Student: The target is bovine Active breakpoint cluster region-related protein (ABR): VKISVVTKRERSKVPYIVRQCVEEVEKRGIEEVGIYRISGVATDIQALKAVFDANNKDILLMLSDMDINAIAGTLKLYFRELPEPLLTDRLYPAFMEGIALSDPAAKENCMMHLLRSLPDPNLITFLFLLEHLKRVAEKEPVNKMSLHNLATVFGPTLLRPSEVESKAHLTSAADIWSHDVMAQVQVLLYYLQHPPISF

The starting antibody Fv, numbered sequentially along its heavy (HC) and light (LC) chains, is: VH: EVQLVQSGGGLVKPGGSLRLSCAASGFTFMSYYMNWVRQAPGKGLEWVSYISWRGSYTVYADSVKGRFTISRDNAKNSLYLQMNSLRAEDTAVYYCARELTPNSVYEAFDIWGQGTMVTVSS VL: DIQMTQSPSSVSASIGDRVTITCRASQSISSHLNWYQQKPGKAPKLLIYAASSLQSGVPSRFSGSGSGTYFTLTISSLQAEDFAVYFCQQYYSIPYTFGGGTKVDIK

Co-folded model of the target and the binder:
């Protein structure tokens, strides 16, 4: 289900699953070594996702008892399973071209324009996530998650070509460092290093 | 200086219409969700409506749905509330309010206009 | 809709007193609660956001706490300028709803 449909139905600006998972990671996961990199137990992730999909009133209690890596995994799963990536597949070619610009001023202008081109629910959710990832990286001495680590985890999750454009599953470490994957990571890293002040 | 300056209030008979205006200055208006909040005389606060950055998403309290229309003109840094089919219970001071920054997780109202009185009576 | 119930409805206190105002939500709202101050004839002013975070420019004698359904605003040492009505507001879901207000009178 698209983010715009979810936020309209929930009468929220950021999907509850995103807001609640982020808040729990902020509360008790910010110092977890390898947060977002370490996989939680898959059955816990699926169970929590199902509780959110059912809009169960016991969500907050379940969150308080669940392993934090499962909560982080649930957030990643949510973004991966969106019918359209958070940064949209429509804008994917533009993001790839923008990050390749060599002139810093031209790149800044292009990258900020691309954010303004997102639908409002996508943009507010991305900014919400971006601020969270910055706070996680500020605790790198404890949690061992740099900006680069977080961009590696989330870049390909939030920005990917349409299903028609990309069929191959990456099967090796070399495939992870292909030109497209590297560029996807660099887009998210760019925004983590140059956060939008206002657009 | 960051401010919101309101105009357009007044006395109107039931069933009438008014348009409230809110002019923004000192900040990048198009970067913020904007809200209307009202306060009946001697009463508490009631949220009325909000509008997204580009105006593509508008949300209303049930009490005003279908009668009020929120809009914005980003070129003029202005927010509007068109109020139709006014009722006595719509009598209130109406405030425009800026939502805390768009990259904030907090849906709080950090800058308010001075308020505009709307009186609906026979 | 989520109802916010404030207590007390009013309090009279002396300069220097510690004043505590409470706000209860009809369902859990996590920490999604803001506090505002409103002086007579003026627009509300944001004091606290996210239950406990102090807004820029607000004196440190104001503090907020709580989560779930029960929240407090505390003024640690009441000053003459704190005469006002105080409102809580939830932002867990639309419609945003406010408490009924607590009037603080300075003796």
């Amino acid at each position: 289900v698209k983010i715009s449909v979810v936020t309209k139905r929930e009468r929220s600006k950021v999907p509850y699953i995103v807001r609640q998972c982020v808040e729990e990671v902020e509360k008790r996961g910010i110092e977890e070594v390898g947060i977002y990199r370490i996989s939680g137990v898959a059955t816990d992730i699926q169970a929590l996702k199902a509780v959110f999909d059912a809009n169960n009133k016991d969500i907050l209690l379940m969150l308080s008892d669940m392993d934090i890596n499962a909560i982080a995994g649930t957030l990643k799963l949510y973004f991966r399973e969106l019918p359209e990536p958070l940064l949209t597949d429509r804008l994917y070619p533009a993001f790839m071209e923008g990050i390749a610009l060599s002139d810093p001023a031209a790149k800044e202008n292009c990258m900020m324009h691309l954010l303004r081109s997102l639908p409002d629910p996508n943009l507010i959710t991305f900014l919400f996530l971006l601020e969270h990832l910055k706070r996680v990286a500020e605790k790198e001495p404890v949690n061992k998650m740099s900006l680069h680590n977080l961009a590696t985890v989330f870049g390909p999750t939030l920005l990917r070509p349409s299903e028609v454009e990309s069929k191959a599953h990456l099967t090796s470490a070399a495939d992870i460092w292909s030109h497209d994957v590297m560029a996807q990571v660099q887009v998210l890293l760019y925004y983590l290093q140059h956060p939008p002040i206002s657009f | 200086e960051v401010q919101l300056v309101q105009s357009g209030g007044g006395l109107v008979k039931p069933g009438g219409s008014l348009r409230l205006s809110c002019a923004a200055s000192g900040f990048t208006f198009m970067s913020y969700y904007m809200n209307w909040v009202r306060q009946a005389p001697g009463k508490g606060l009631e949220w009325v409506s909000y509008i997204s950055w580009r105006g593509s998403y508008t949300v209303y309290a049930d009490s005003v749905k279908g009668r009020f229309t929120i809009s914005r003109d980003n070129a003029k840094n202005s927010l509007y509330l068109q109020m139709n089919s006014l009722r006595a219970e719509d009598t209130a001071v109406y405030y425009c309010a800026r939502e805390l920054t768009p990259n904030s997780v907090y849906e709080a109202f950090d800058i308010w206009g001075q308020g505009t009185m709307v009186t609906v009576s026979s | 809709d989520i109802q916010m119930t404030q207590s007390p409805s009013s309090v009279s206190a002396s300069i220097g007193d510690r004043v505590t105002i409470t706000c209860r939500a009809s369902q859990s709202i996590s920490s999604h609660l803001n506090w505002y101050q409103q002086k007579p004839g003026k627009a509300p002013k944001l004091l606290i956001y996210a239950a406990s975070s102090l807004q820029s420019g607000v004196p440190s004698r104001f503090s907020g706490s709580g989560s779930g359904t029960y929240f407090t605003l505390t003024i640690s040492s009441l000053q003459a300028e704190d005469f006002a009505v105080y409102f809580c507001q939830q932002y867990y879901s639309i419609p945003y709803t406010f408490g009924g207000g607590t009037k603080v009178d300075i003796k």

All structures and binding outcomes here are computed predictions, untested by experiment.

What does HC Ser52 to Tyr do?

Tutor: It is predicted to diminish binding. The serine, in CDR-H2, sits against ABR Asp120 and hydrogen-bonds to it, whereas the mutant cannot be placed reliably on the target. A ring is probably too bulky here. The starting design remains the incumbent, the best so far.

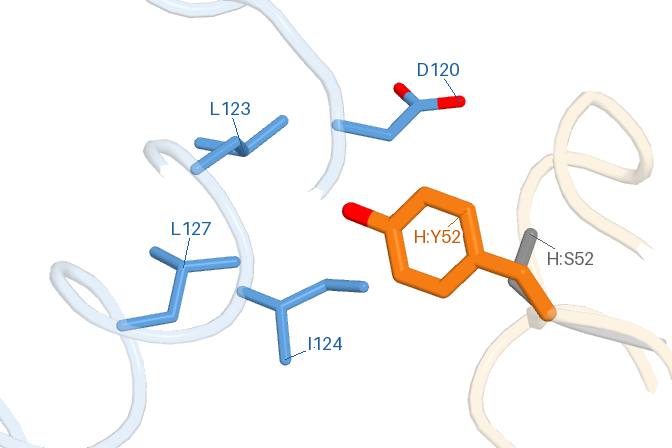
HC Ser52 to Tyr near ABR Asp120 and Ile124, with the old binder overlaid on the new pose, the old side chain gray, the new one orange and target residues blue. These views use one predicted model apiece and draw its polar contacts as dashes; the description keeps to bonds found in a majority of the models.

Student: What about HC Asn103 to Ser together with HC Val105 to Lys?

Tutor: The pair is predicted to boost binding greatly, and both CDR-H3 replacements are kept. Serine retains asparagine's hydrogen bond to ABR Glu131 without its packing against that residue and Leu127. Lysine gives up valine's contact with ABR Phe128 and lies near Arg135, another positive charge. These local changes hardly explain the gain. Elsewhere, HC Asp62 gains a salt bridge to ABR Arg11 and HC Ser104 engages ABR Lys13 and Ile124, though some LC hydrogen bonds disappear. Neither replacement can be credited alone.

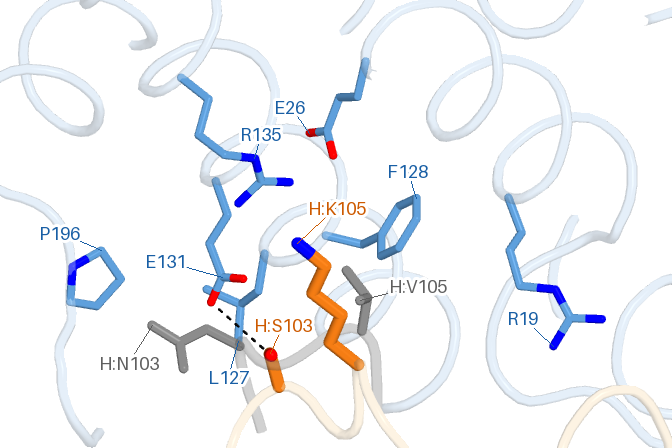
HC Asn103 to Ser and Val105 to Lys near ABR Leu127, Phe128, Glu131 and Arg135.

Student: And HC Ser104 to His?

Tutor: Predicted binding is about the same, so the incumbent stays. Serine hydrogen-bonds to ABR Lys13 and touches Ile124, while histidine finds no lasting partner. HC Pro102 now rests against ABR Ile124 and Leu127, which may offset the loss.

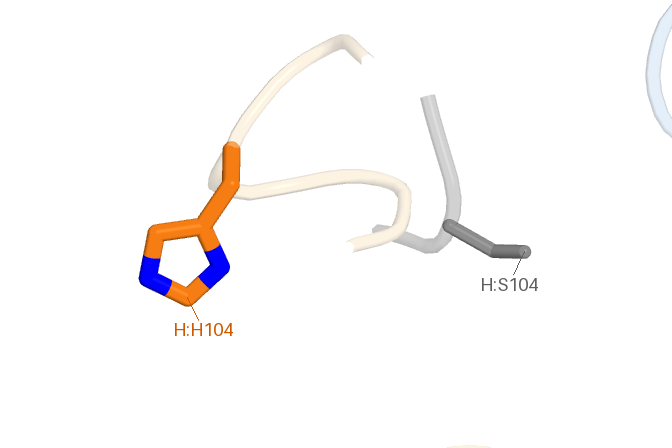
HC Ser104 to His, with the old binder overlaid on the new pose and no target residue near enough to draw.

Student: How does HC Ser52 to Lys fare?

Tutor: This replacement is predicted to diminish binding sharply, and serine stays. Lysine might seem a natural partner for ABR Asp120, but the mutant has no trustworthy pose. Like the tyrosine result, this suggests that a long or bulky side chain cannot fit where the small hydroxyl meets the aspartate.

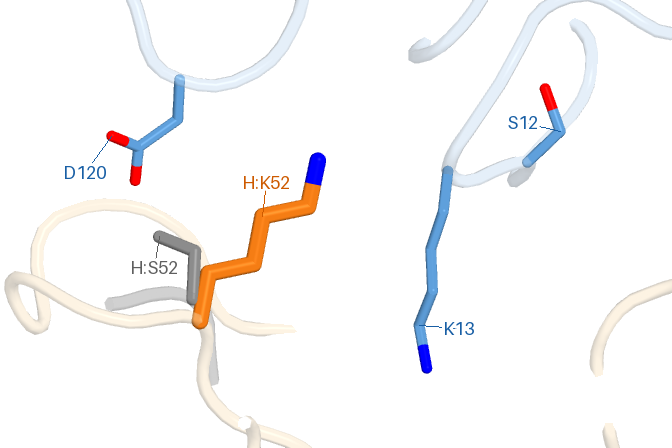
HC Ser52 to Lys near ABR Ser12, Lys13 and Asp120.

Student: What happens with LC Tyr91 to His?

Tutor: Binding is predicted to diminish, so the incumbent holds. The backbone of this CDR-L3 tyrosine hydrogen-bonds to ABR Arg19, whereas histidine makes no persistent contact. HC Tyr33 and Trp53 also lose hydrophobic contacts. The tyrosine ring may support the loop's shape, and through it the way the antibody sits.

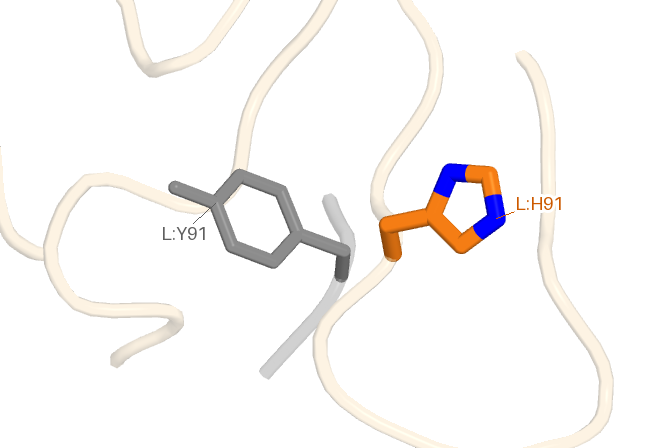
LC Tyr91 to His, with no target residue near enough to draw.

Student: And HC Ser104 to Gly?

Tutor: A slight boost in binding is predicted, and glycine is carried forward. Serine's contacts with ABR Lys13 and Ile124 give way to a backbone hydrogen bond to Arg19, while HC Tyr50 and Val59 pick up ABR Arg11. Glycine's flexibility may let the loop turn its backbone toward the target.

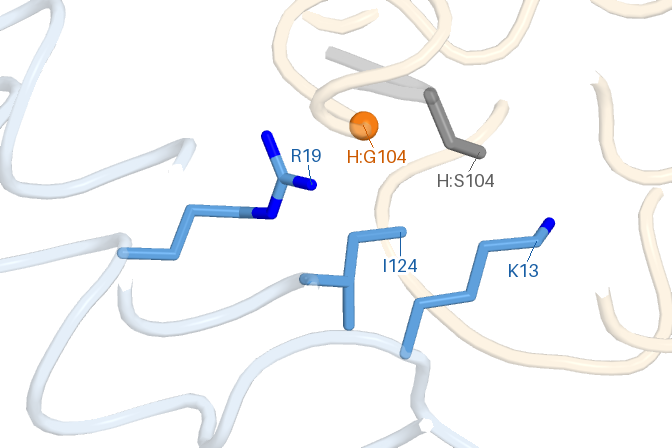
HC Ser104 to Gly near ABR Lys13, Arg19 and Ile124.

Student: What does HC Trp53 to Met do?

Tutor: It is predicted to boost binding greatly, making this mutant the incumbent. Tryptophan spreads over ABR Asp120, Leu123, Ile124, Leu127 and Phe199. Methionine keeps only Asp120 and Leu123, but adds a backbone hydrogen bond to the aspartate. Farther away, HC Lys105 gains a salt bridge to ABR Glu26. Perhaps the large indole, for all its contacts, keeps CDR-H2 from settling against the target.

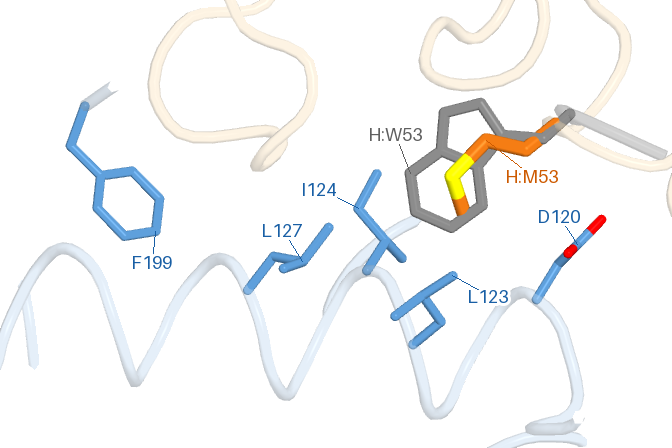
HC Trp53 to Met near ABR Asp120, Leu123, Ile124, Leu127 and Phe199.

Student: How about HC Met53 to Leu?

Tutor: Predicted binding diminishes steeply, so methionine stays. Leucine preserves the backbone bond to ABR Asp120 and the contact with Leu123, but no longer presses against the aspartate. HC Gly104 and Lys105 also lose their backbone bonds to ABR Arg19. Branched leucine may fit less easily than flexible methionine and shift the antibody, so hydrophobicity alone seems insufficient.

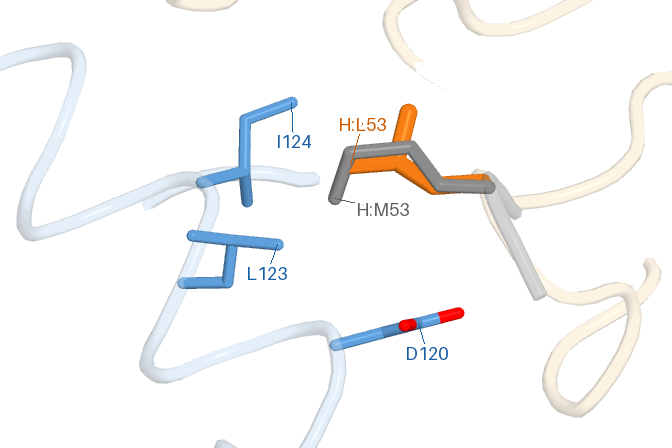
HC Met53 to Leu near ABR Asp120, Leu123 and Ile124.

Student: And HC Ser103 to Ile?

Tutor: Isoleucine is predicted to diminish binding greatly and is not kept. It touches ABR Leu127 and Glu131 but cannot supply serine's hydrogen bond to the glutamate. HC Met53 also loses its backbone bond to ABR Asp120. Covering a carboxylate with a nonpolar group while removing its partner is a plausible cost.

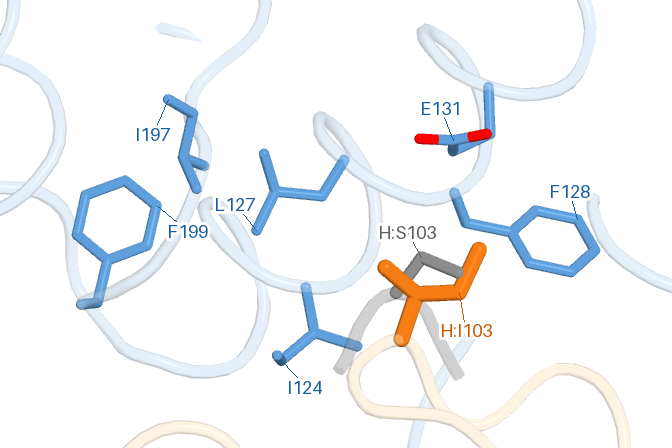
HC Ser103 to Ile near ABR Leu127, Phe128 and Glu131.

Student: What comes of LC Tyr92 to Leu?

Tutor: Modelled binding is essentially unchanged, and tyrosine stays. Its ring rests on ABR Leu60, while leucine only grazes the target's Tyr16 and Gln20. LC His32 loses some packing, and HC Ser31 gains a hydrogen bond to ABR Arg116. The ring's contact appears dispensable.

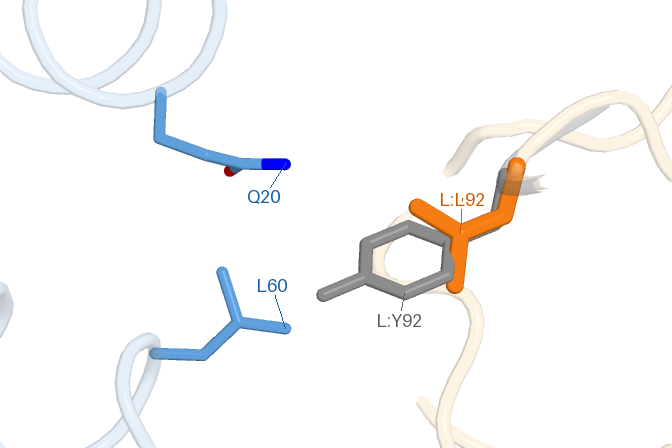
LC Tyr92 to Leu near ABR Gln20 and Leu60.

Student: What about HC Met53 to Phe?

Tutor: Phenylalanine is predicted to boost binding slightly and joins the incumbent. It keeps methionine's contacts, including the backbone bond to ABR Asp120, and extends to the target's Ile124 and Phe199. A single flat ring may recover much of tryptophan's coverage without its bulk or leucine's awkward shape.

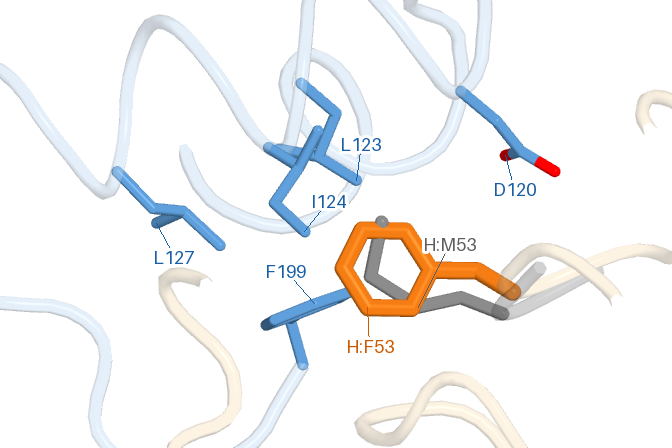
HC Met53 to Phe near ABR Asp120, Leu123, Ile124 and Phe199.

Student: And HC Ser56 to Lys?

Tutor: Predicted binding barely moves, so serine remains. Its hydrogen bond to ABR Asp120 is lost, and lysine merely brushes that residue without forming a salt bridge. Neighboring CDR-H2 residues still hold the aspartate, which may explain the tolerance.

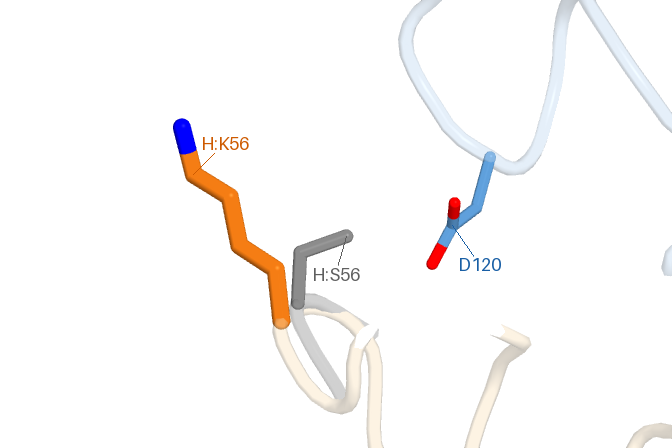
HC Ser56 to Lys near ABR Asp120.

Student: How does HC Lys105 to Asn fare?

Tutor: It is predicted to diminish binding, so lysine stays. Both residues make a backbone bond to ABR Arg19. Asparagine avoids the like charge of ABR Arg135, touches Phe128 and hydrogen-bonds to Glu131, but forfeits the salt bridge to Glu26. That bridge may outweigh the gains, although hydrogen bonds lost by HC Thr28, Tyr50 and Tyr57 could also contribute.

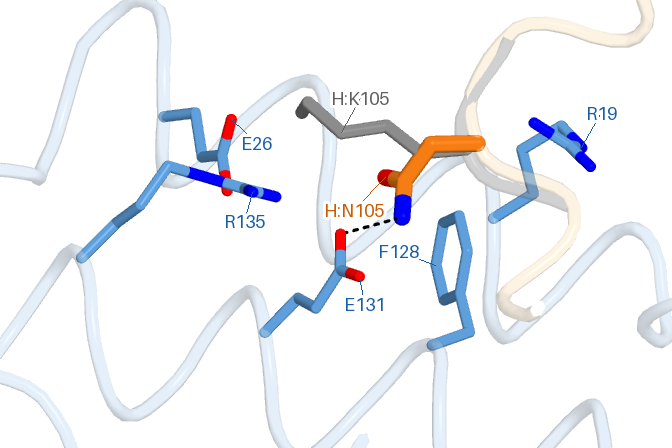
HC Lys105 to Asn near ABR Arg19, Glu26, Phe128, Glu131 and Arg135.

Student: What does HC Arg54 to Lys do?

Tutor: The prediction is a slight boost in binding, and the mutant becomes the incumbent. Lysine preserves arginine's salt bridge and backbone bond to ABR Asp120, along with hydrogen bonds to the target backbone at Arg116 and Leu118. Packing against ABR Arg116 disappears, as does a bond from HC Tyr57 to ABR Ser12. The contacts do not explain this small gain.

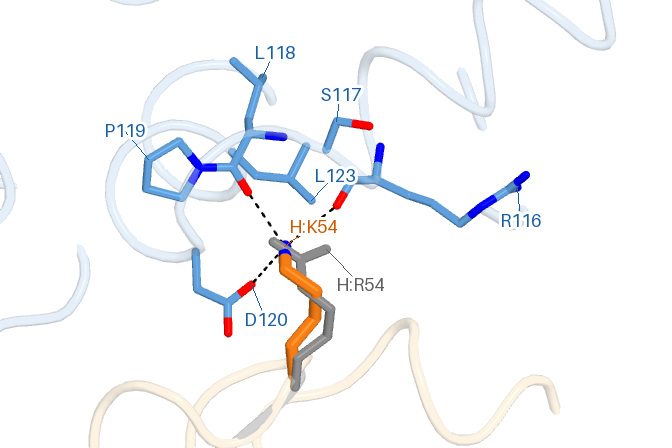
HC Arg54 to Lys near ABR Arg116, Leu118 and Asp120.

Student: Which design is best overall?

Tutor: The one carrying HC Trp53 to Phe, Arg54 to Lys, Asn103 to Ser, Ser104 to Gly and Val105 to Lys, with LC unchanged. Its interface is confidently modelled, and it is predicted to bind far better than the start.

Its sequence is: VH: EVQLVQSGGGLVKPGGSLRLSCAASGFTFMSYYMNWVRQAPGKGLEWVSYISFKGSYTVYADSVKGRFTISRDNAKNSLYLQMNSLRAEDTAVYYCARELTPSGKYEAFDIWGQGTMVTVSS VL: DIQMTQSPSSVSASIGDRVTITCRASQSISSHLNWYQQKPGKAPKLLIYAASSLQSGVPSRFSGSGSGTYFTLTISSLQAEDFAVYFCQQYYSIPYTFGGGTKVDIK

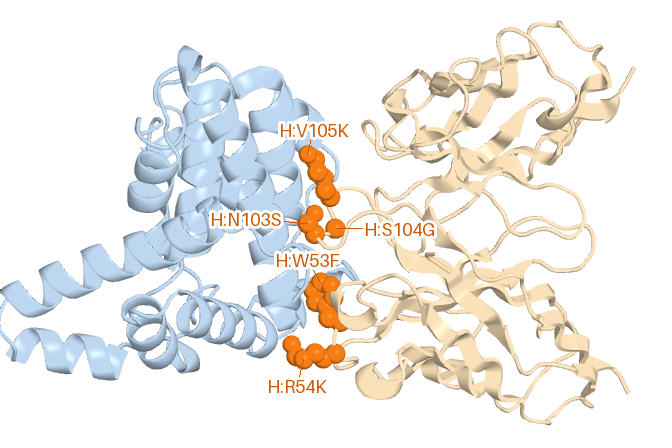
The whole final complex, with ABR pale blue, the binder pale orange and side chains that differ from the start as orange spheres.

Student: So what does this target want from a binder?

Tutor: The predictions favor a CDR-H2 fitted closely around ABR Asp120. That means a small serine at HC 52, a positive residue at HC 54, and phenylalanine or, nearly as good, methionine at HC 53, beside ABR Leu123.

In CDR-H3, they favor a small hydrogen-bond donor at HC 103 for ABR Glu131 and, narrowly, glycine at HC 104, whose backbone meets ABR Arg19. Lysine is preferred at HC 105, although its bridge to ABR Glu26 is absent from the final model. The acidic HC Glu99 and Glu107 pair with ABR Lys13, and LC His32 bonds to ABR Glu23, but no mutant tests those positions.

HC 56 and LC 92 each tolerate the replacement tried. The predictions argue against tyrosine or lysine at HC 52, leucine or tryptophan at HC 53, isoleucine at HC 103, asparagine at HC 105 and histidine in place of LC Tyr91.